The target was a tail assembly chaperone from Caudoviricetes: MTVKETLTTAKELLQTSGWAKGDLIKDDGCLCALGAVGLATGHEAAIRGDDYDIFDEDPKASAAVKALVDQIPEKTLKKLWLDTSNPDYSFIHEFNDAPDTSEEDVLALFDKAIQAQGE

The starting binder was a nanobody, numbered sequentially along its chain: EVQLVESGGGLVQPGGSLTLSCAASGFTFSTYSMAWYRQAPGKKRELVAGVFVTGKAFYMDSVKGRFTISRDNAKNSVYLQMNSLRAEDTAVYYCAAKNRRDRGIIYWGQGTLVTVSS

All structures here were predicted, and each effect came from comparing computed interfaces rather than from measurement.

## Variant 1: S33F

The binder's S33, in CDR1, rested against target W81. Replacing it with phenylalanine was predicted to diminish binding sharply, and the nanobody could no longer be placed reliably on the target. A ring probably needed more room than there was beside the tryptophan. The starting design remained the parent, meaning the best design so far and the base for the next variant.

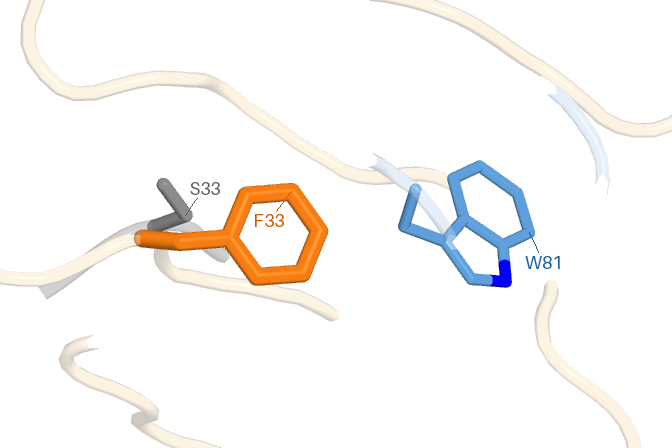
S33F beside target W81, with the old side chain in gray, the new one in orange and the target in blue. Throughout, dashed lines are the polar contacts of just the one model drawn; only those that persist from model to model count as bonds in the text.

## Variant 2: S33Y+F52Y+K56R+I105K

Besides S33, this variant changed two CDR2 residues: F52, which lay against target W81, L82 and D83, and K56, which formed a salt bridge with D83. I105 in CDR3 had no consistent partner. Together, the mutations were predicted to diminish binding greatly. No dependable complex emerged and the blame could not be divided, though another ring at position 33 was an obvious suspect.

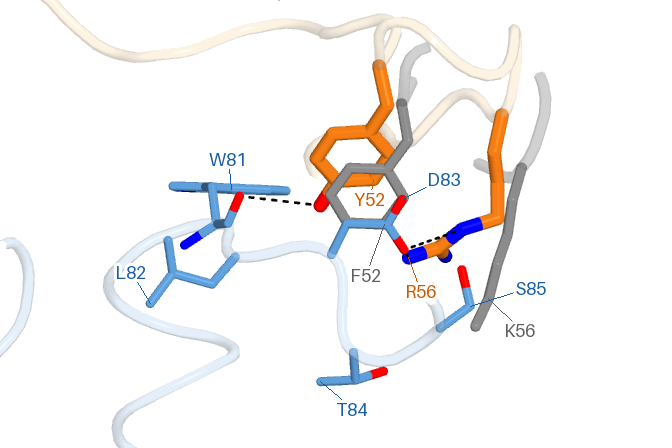
F52Y and K56R with the target stretch from W81 to S85.

## Variant 3: S33Y

Here the serine next to target W81 became tyrosine with nothing else changed. Predicted binding fell steeply, and the binding mode was unresolved. This mutation was therefore damaging enough without the other three of variant 2. Tyrosine keeps a hydroxyl yet fared like phenylalanine, which pointed to size as the problem.

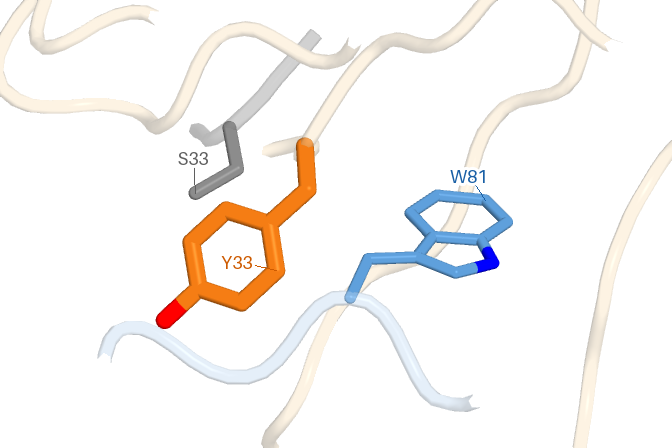
S33Y next to target W81.

## Variant 4: F29I+F52H+V53R+D102L

Of these binder residues, only F52 had steady contacts, with target W81, L82 and D83. F29 in CDR1, V53 in CDR2 and D102 in CDR3 had none. The set was predicted to diminish binding severely and gave no trustworthy pose. Residues outside the interface can still shape the loops that form it, so any of the four might have contributed.

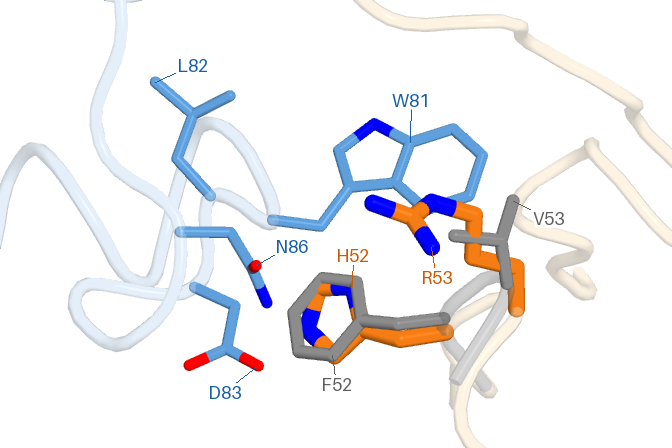
F52H and V53R near target W81, L82, D83 and N86.

## Variant 5: R103Y

R103 in CDR3 lay against target G22, D23, C32 and H93, hydrogen bonded to the target's Y52 and D23 backbone, and formed a salt bridge with D97. A tyrosine here was predicted to diminish binding drastically, leaving the nanobody's placement uncertain. Arginine offers a positive charge and several hydrogen bond donors on a long, flexible stem, a combination that tyrosine presumably could not replace.

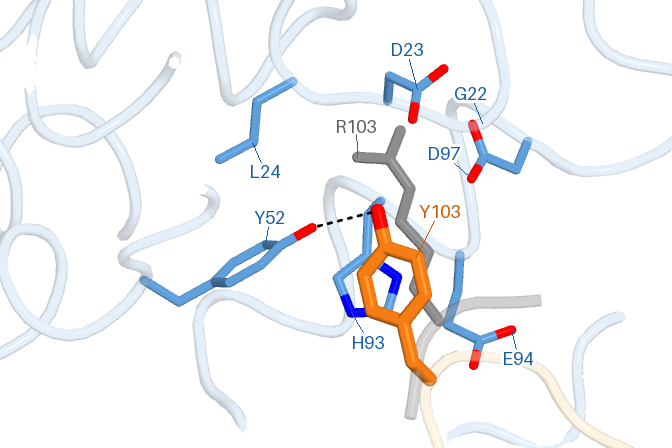
R103Y among target G22, D23, Y52, H93 and D97.

## Variant 6: K56S

This mutation shortened the CDR2 lysine that paired with target D83. It was predicted to diminish binding. Serine made no steady contact, and in CDR3, R100 lost its hydrogen bond to target S90 while R101 lost its salt bridges to target D56 and D88. A new contact between binder L47 and target W81 did not compensate. Removing the charge pair may have let the whole nanobody shift.

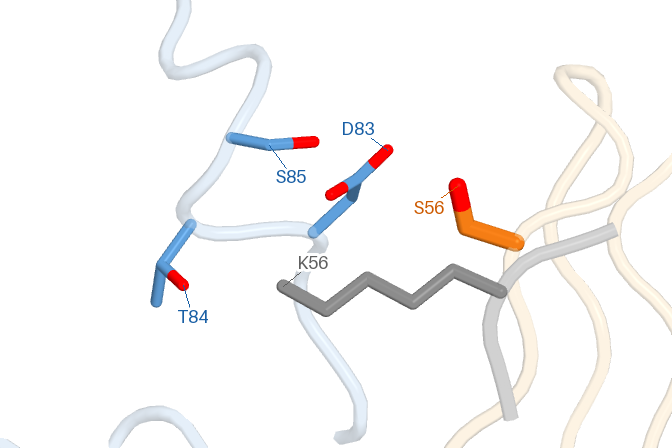
K56S beside target D83, T84 and S85.

## Variant 7: A35M

A35 in CDR1 was another small residue touching target W81. With methionine in its place, modelled binding diminished. The longer side chain had no stable target contact, binder S33 and K98 came away from W81, and R100 lost its hydrogen bond to the target N86 backbone. Binder L47 and T54 gained contacts with W81 and D83, respectively. The added bulk seemed to push the tryptophan out of its seat.

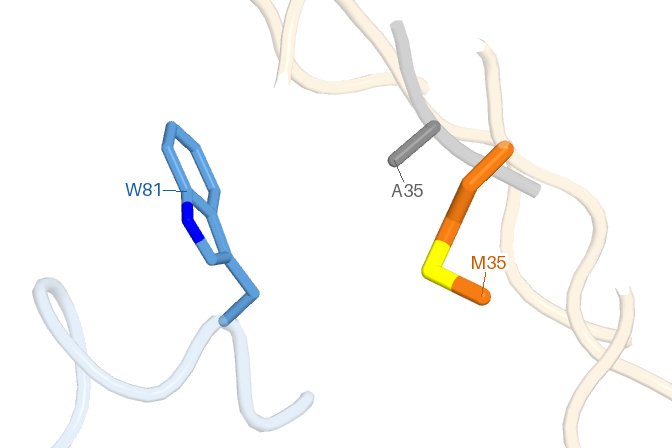
A35M and target W81.

## Variant 8: M34I

M34 in CDR1 only grazed target W81. Changing it to isoleucine was predicted to boost binding, and this variant became the parent. I34 was just as peripheral, and the one new contact was between framework L47 and target K79. The contacts did little to explain the gain, though a beta-branched residue may have steadied the strand carrying positions 33 and 35.

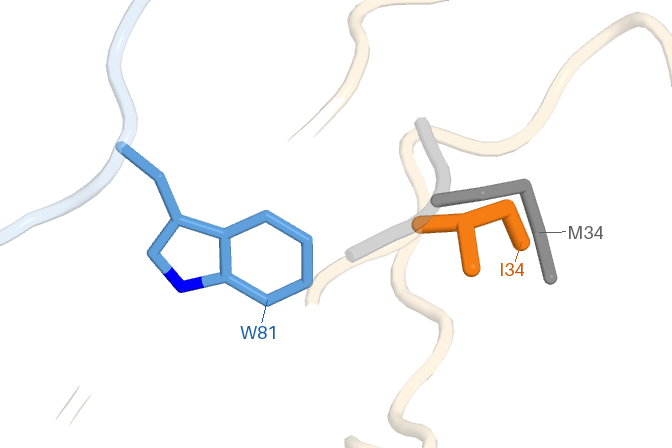
M34I near target W81.

## Variant 9: F58L

The ring of F58 in CDR2 leaned on target W81, and swapping it for leucine was predicted to diminish binding. L58 still reached W81 and also touched target K78. Binder L47 gained a contact with W81, while R100 lost its hydrogen bond to target S90. A flat aromatic surface probably suited the tryptophan better than a branched aliphatic one.

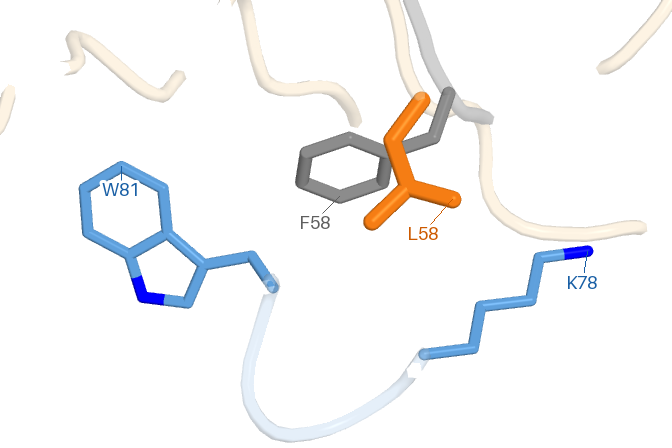
F58L with target K78 and W81.

## Variant 10: F52H

This time binder F52, which covered target W81, L82 and D83, was the only residue changed. The mutation was predicted to diminish binding. Histidine kept the same neighbors, so the contacts offered no clear explanation. One possibility is that a more polar ring was partly buried without a hydrogen bond to repay the cost.

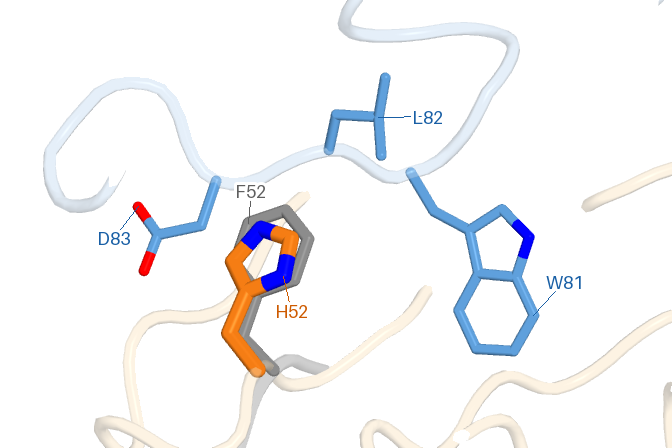
F52H against target W81, L82 and D83.

## Variant 11: R103G

Glycine removed the CDR3 side chain that bonded to target Y52 and D97 and touched G22, D23, C32 and H93. The predicted result was a large drop in binding, with no well-defined complex. Since both a bulky ring and the smallest residue had fared badly here, losing arginine's interactions was a likelier cause than crowding.

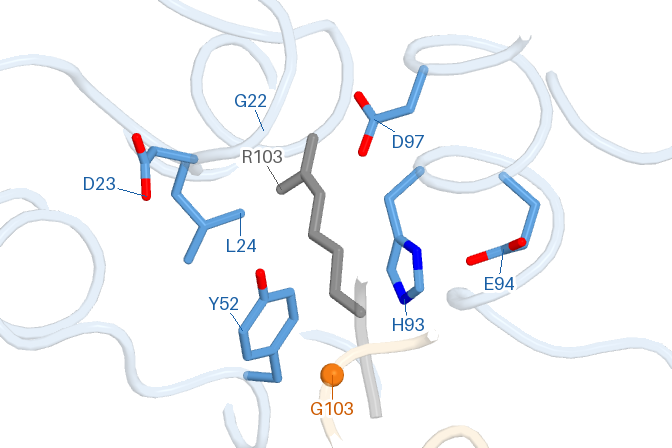
R103G laid onto the parent's pose, near target G22, D23, Y52, H93 and D97.

## Variant 12: F52K+A96M+R101T+R103S

In the parent, F52 lay along target W81 to D83, A96 in CDR3 brushed W81, and R101 and R103 paired with target D88 and D97, respectively. Mutating all four was predicted to diminish binding heavily, and no reliable pose was found. Taking two positive charges away from an acidic surface was a plausible cause, although the other mutations could also have mattered.

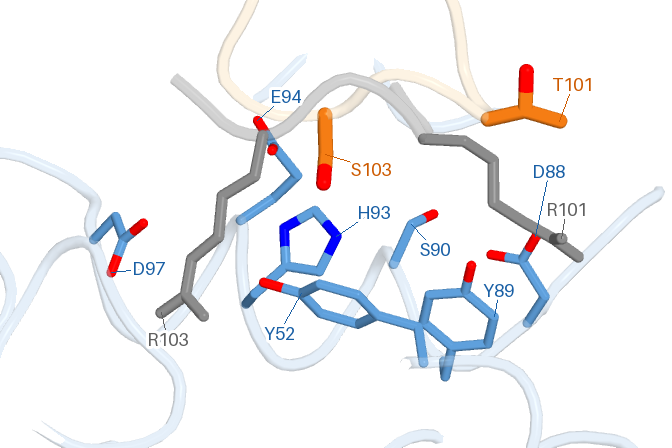
R103S and R101T overlaid on the parent's pose, with target Y52, D88, Y89, H93 and D97.

## Variant 13: R100H

R100 in CDR3 touched target L82, S90 and F91, hydrogen bonded to S90 and the N86 backbone, and formed a salt bridge with D88. Histidine at this position was predicted to boost binding, so it joined M34I in the parent.

H100 settled against target W81, L82 and E94 and hydrogen bonded to the backbone of target L80, as binder K98 gave up its own bond to that backbone. A compact ring tucked beside the tryptophan was apparently worth more than the arginine's polar contacts, perhaps because those had to compete with water.

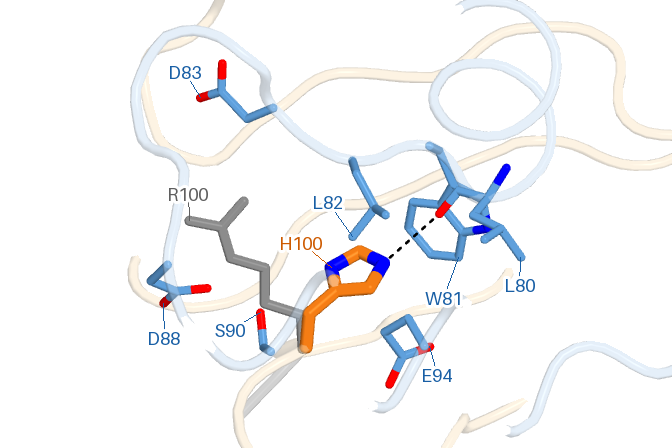
R100H among target L80, W81, L82, D88, S90 and E94.

## Variant 14: I34V+F52K+K98N+H100F

All four binder residues bordered target W81, I34 only marginally. F52 also touched target L82 and D83, K98 formed a salt bridge with target E94, and H100 bonded to the target L80 backbone. The combination was predicted to diminish binding strongly and produced no credible complex. Asparagine lacks lysine's charge and a phenyl ring cannot make histidine's hydrogen bond, so several supports around W81 probably went at once.

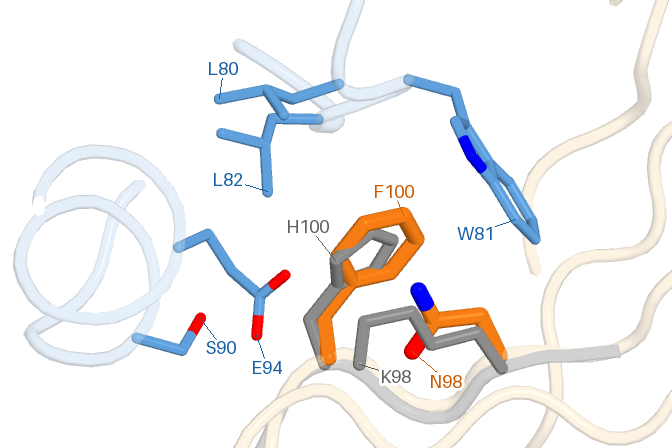
H100F and K98N placed on the parent's pose, beside target L80, W81, L82 and E94.

## Variant 15: A97M+H100V+R101H+R103S

These mutations all fell in CDR3. A97 skimmed target W81, H100 engaged target L80 to L82 and E94, R101 paired with target D56 and D88, and R103 with target D97. Computed binding diminished by a wide margin, and the pose was too uncertain to interpret. As in variant 12, the loop had lost two arginines facing acidic residues, a likely contributor that was not isolated here.

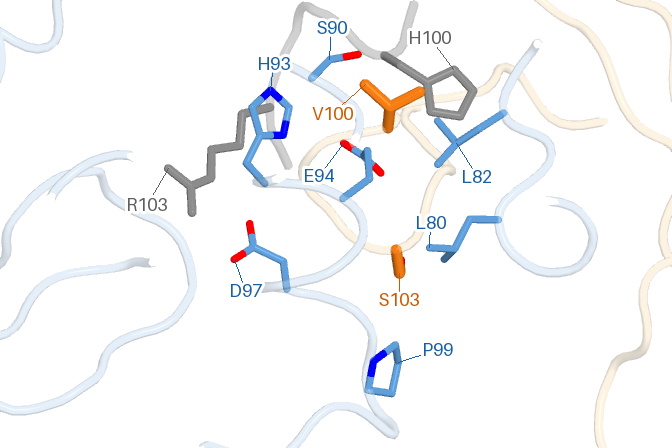
R103S and H100V superimposed on the parent's pose, with target L80, L82, H93, E94 and D97.

## Variant 16: S33A+F52H+Y59M+G104S

Binder S33 touched target W81, F52 covered W81 to D83, and Y59 in CDR2 hydrogen bonded through its backbone to target K78. G104 in CDR3 had no regular partner. These mutations were together predicted to boost binding, and all four were carried into the parent.

A33 stayed against W81, M59 kept the backbone bond, and S104 had no steady contact. H52 retained the old ring's neighbors and added a hydrogen bond to the W81 backbone. Elsewhere on the binder, Y37 met W81, F58 reached K78 and K56 regained its salt bridge with D83, while D61 lost its own with K78.

F52H alone had diminished predicted binding and made no such hydrogen bond. The accompanying mutations may have let the tryptophan settle where histidine could bond to it, but no single one could be credited.

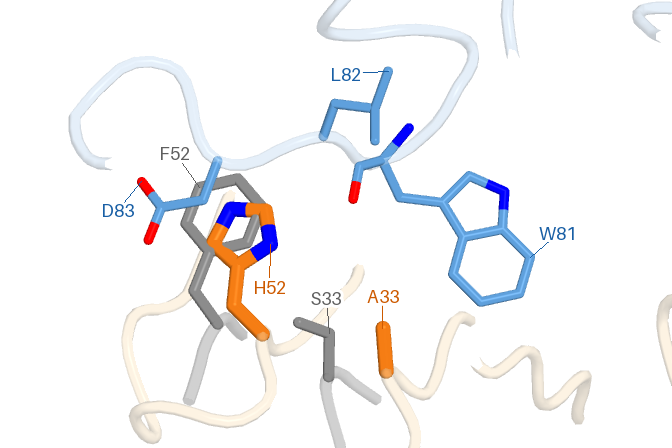
F52H and S33A around target W81, L82 and D83.

## Variant 17: I34M+H52F+M59Y+H100R

This variant restored four starting residues, keeping only S33A and G104S. In the parent, I34 grazed target W81, H52 and H100 bonded to the backbones of target W81 and L80, and M59 bonded to target K78. The reversions were predicted to diminish binding greatly.

All those hydrogen bonds disappeared, and R100 turned back toward target D88, S90 and F91. Binder F58 left K78, and R101 lost its salt bridges to target D56 and D88. New hydrogen bonds from binder K98 to the L80 backbone and from S104 to target E94 did not make up the difference. This suggested that S33A and G104S were not enough on their own to account for the parent's advantage.

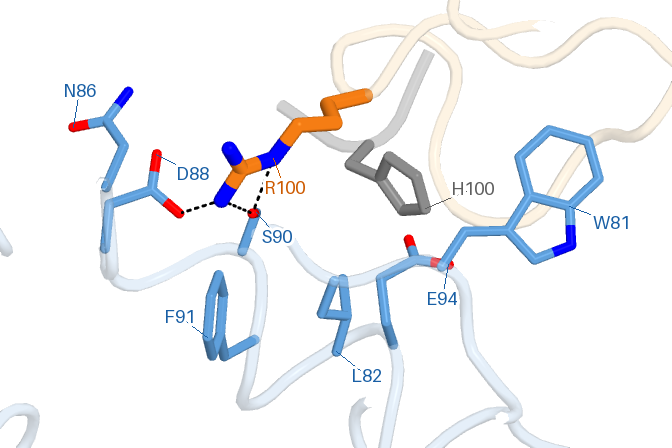
H100R with target W81, L82, D88, S90, F91 and E94.

## Variant 18: A97D+K98S+R103K+I106Y

Within CDR3, K98 and I106 pressed on target W81, and A97 lay at its edge. K98 also paired with target E94, and R103 with target D97. A steep loss of binding was predicted for this set, with no convincing placement of the nanobody. Lysine preserved the charge at 103, but the loop lost a positive charge at 98 and gained a negative one at 97, which probably suited the acidic surface poorly.

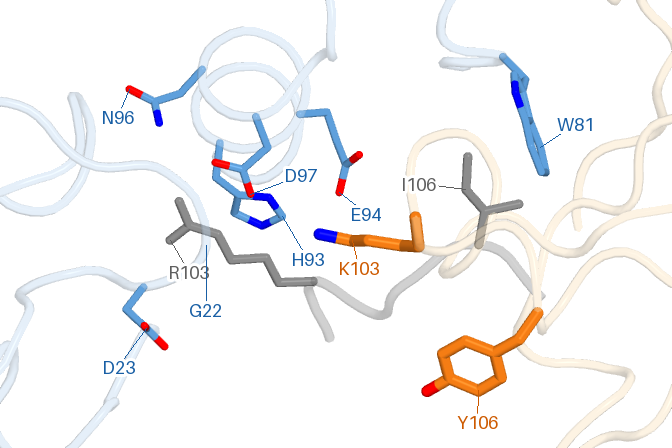
R103K and I106Y laid over the parent's pose, near target G22, D23, W81, H93, E94 and D97.

## Variant 19: A97Y+R101L+R103T+I106M

Binder R101 formed salt bridges with target D56 and D88, and R103 bonded to target Y52 and D97. I106 touched target W81, as A97 did faintly. Replacing all four was predicted to diminish binding sharply, and the complex was again poorly defined. The missing arginines were a likely cause, possibly compounded by the bulk of tyrosine at 97.

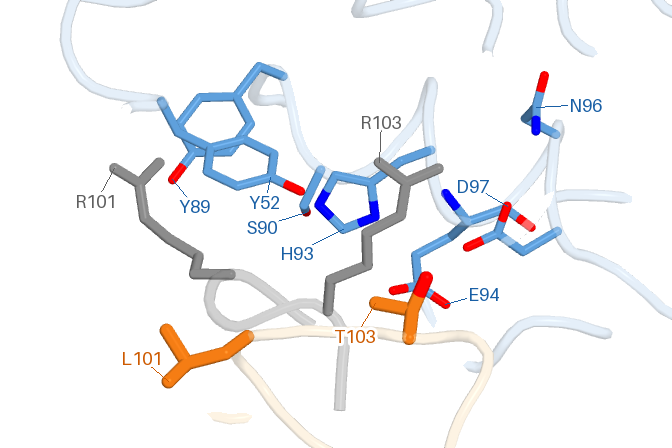
R103T and R101L set onto the parent's pose, with target Y52, Y89, H93 and D97.

## The resulting design

The best design was variant 16, which carried S33A+M34I+F52H+Y59M+R100H+G104S relative to the start. These mutations were predicted to boost binding greatly overall, and the interface was modelled with confidence.

Its sequence was: EVQLVESGGGLVQPGGSLTLSCAASGFTFSTYAIAWYRQAPGKKRELVAGVHVTGKAFMMDSVKGRFTISRDNAKNSVYLQMNSLRAEDTAVYYCAAKNHRDRSIIYWGQGTLVTVSS

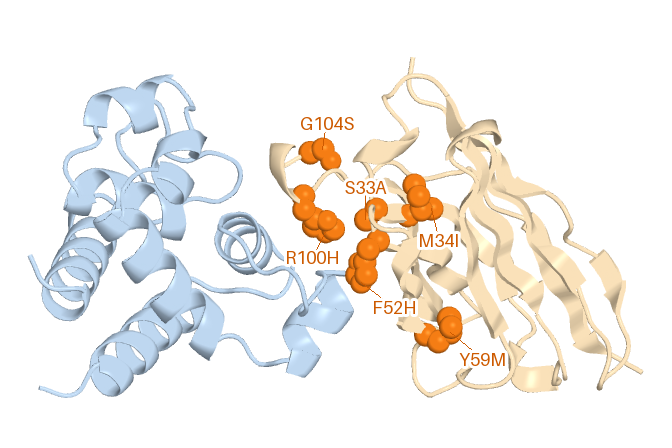
The whole final complex, with the target in pale blue, the binder in pale orange and side chains that differ from the start as orange spheres.

Above all, the predictions favored a close-fitting pocket for target W81. It had small residues at binder positions 33 and 35, aromatic rings at 37, 52 and 58, and further packing from A96, K98 and I106, with isoleucine preferred to methionine at 34. Histidines at 100 and 52 added hydrogen bonds to the target backbone at L80 and W81, although H52 was favored only together with other mutations.

Around that pocket, the predictions favored positive side chains facing the target's acidic residues: K56 with D83, K98 with E94, R101 with D56 and D88, and R103 with D97. Single mutations supported this for K56 and especially R103, whereas K98 and R101 were changed only in combinations. The changes to avoid, by these predictions, were adding bulk at 33 or 35, trading the ring at 58 for leucine, and removing those positive charges.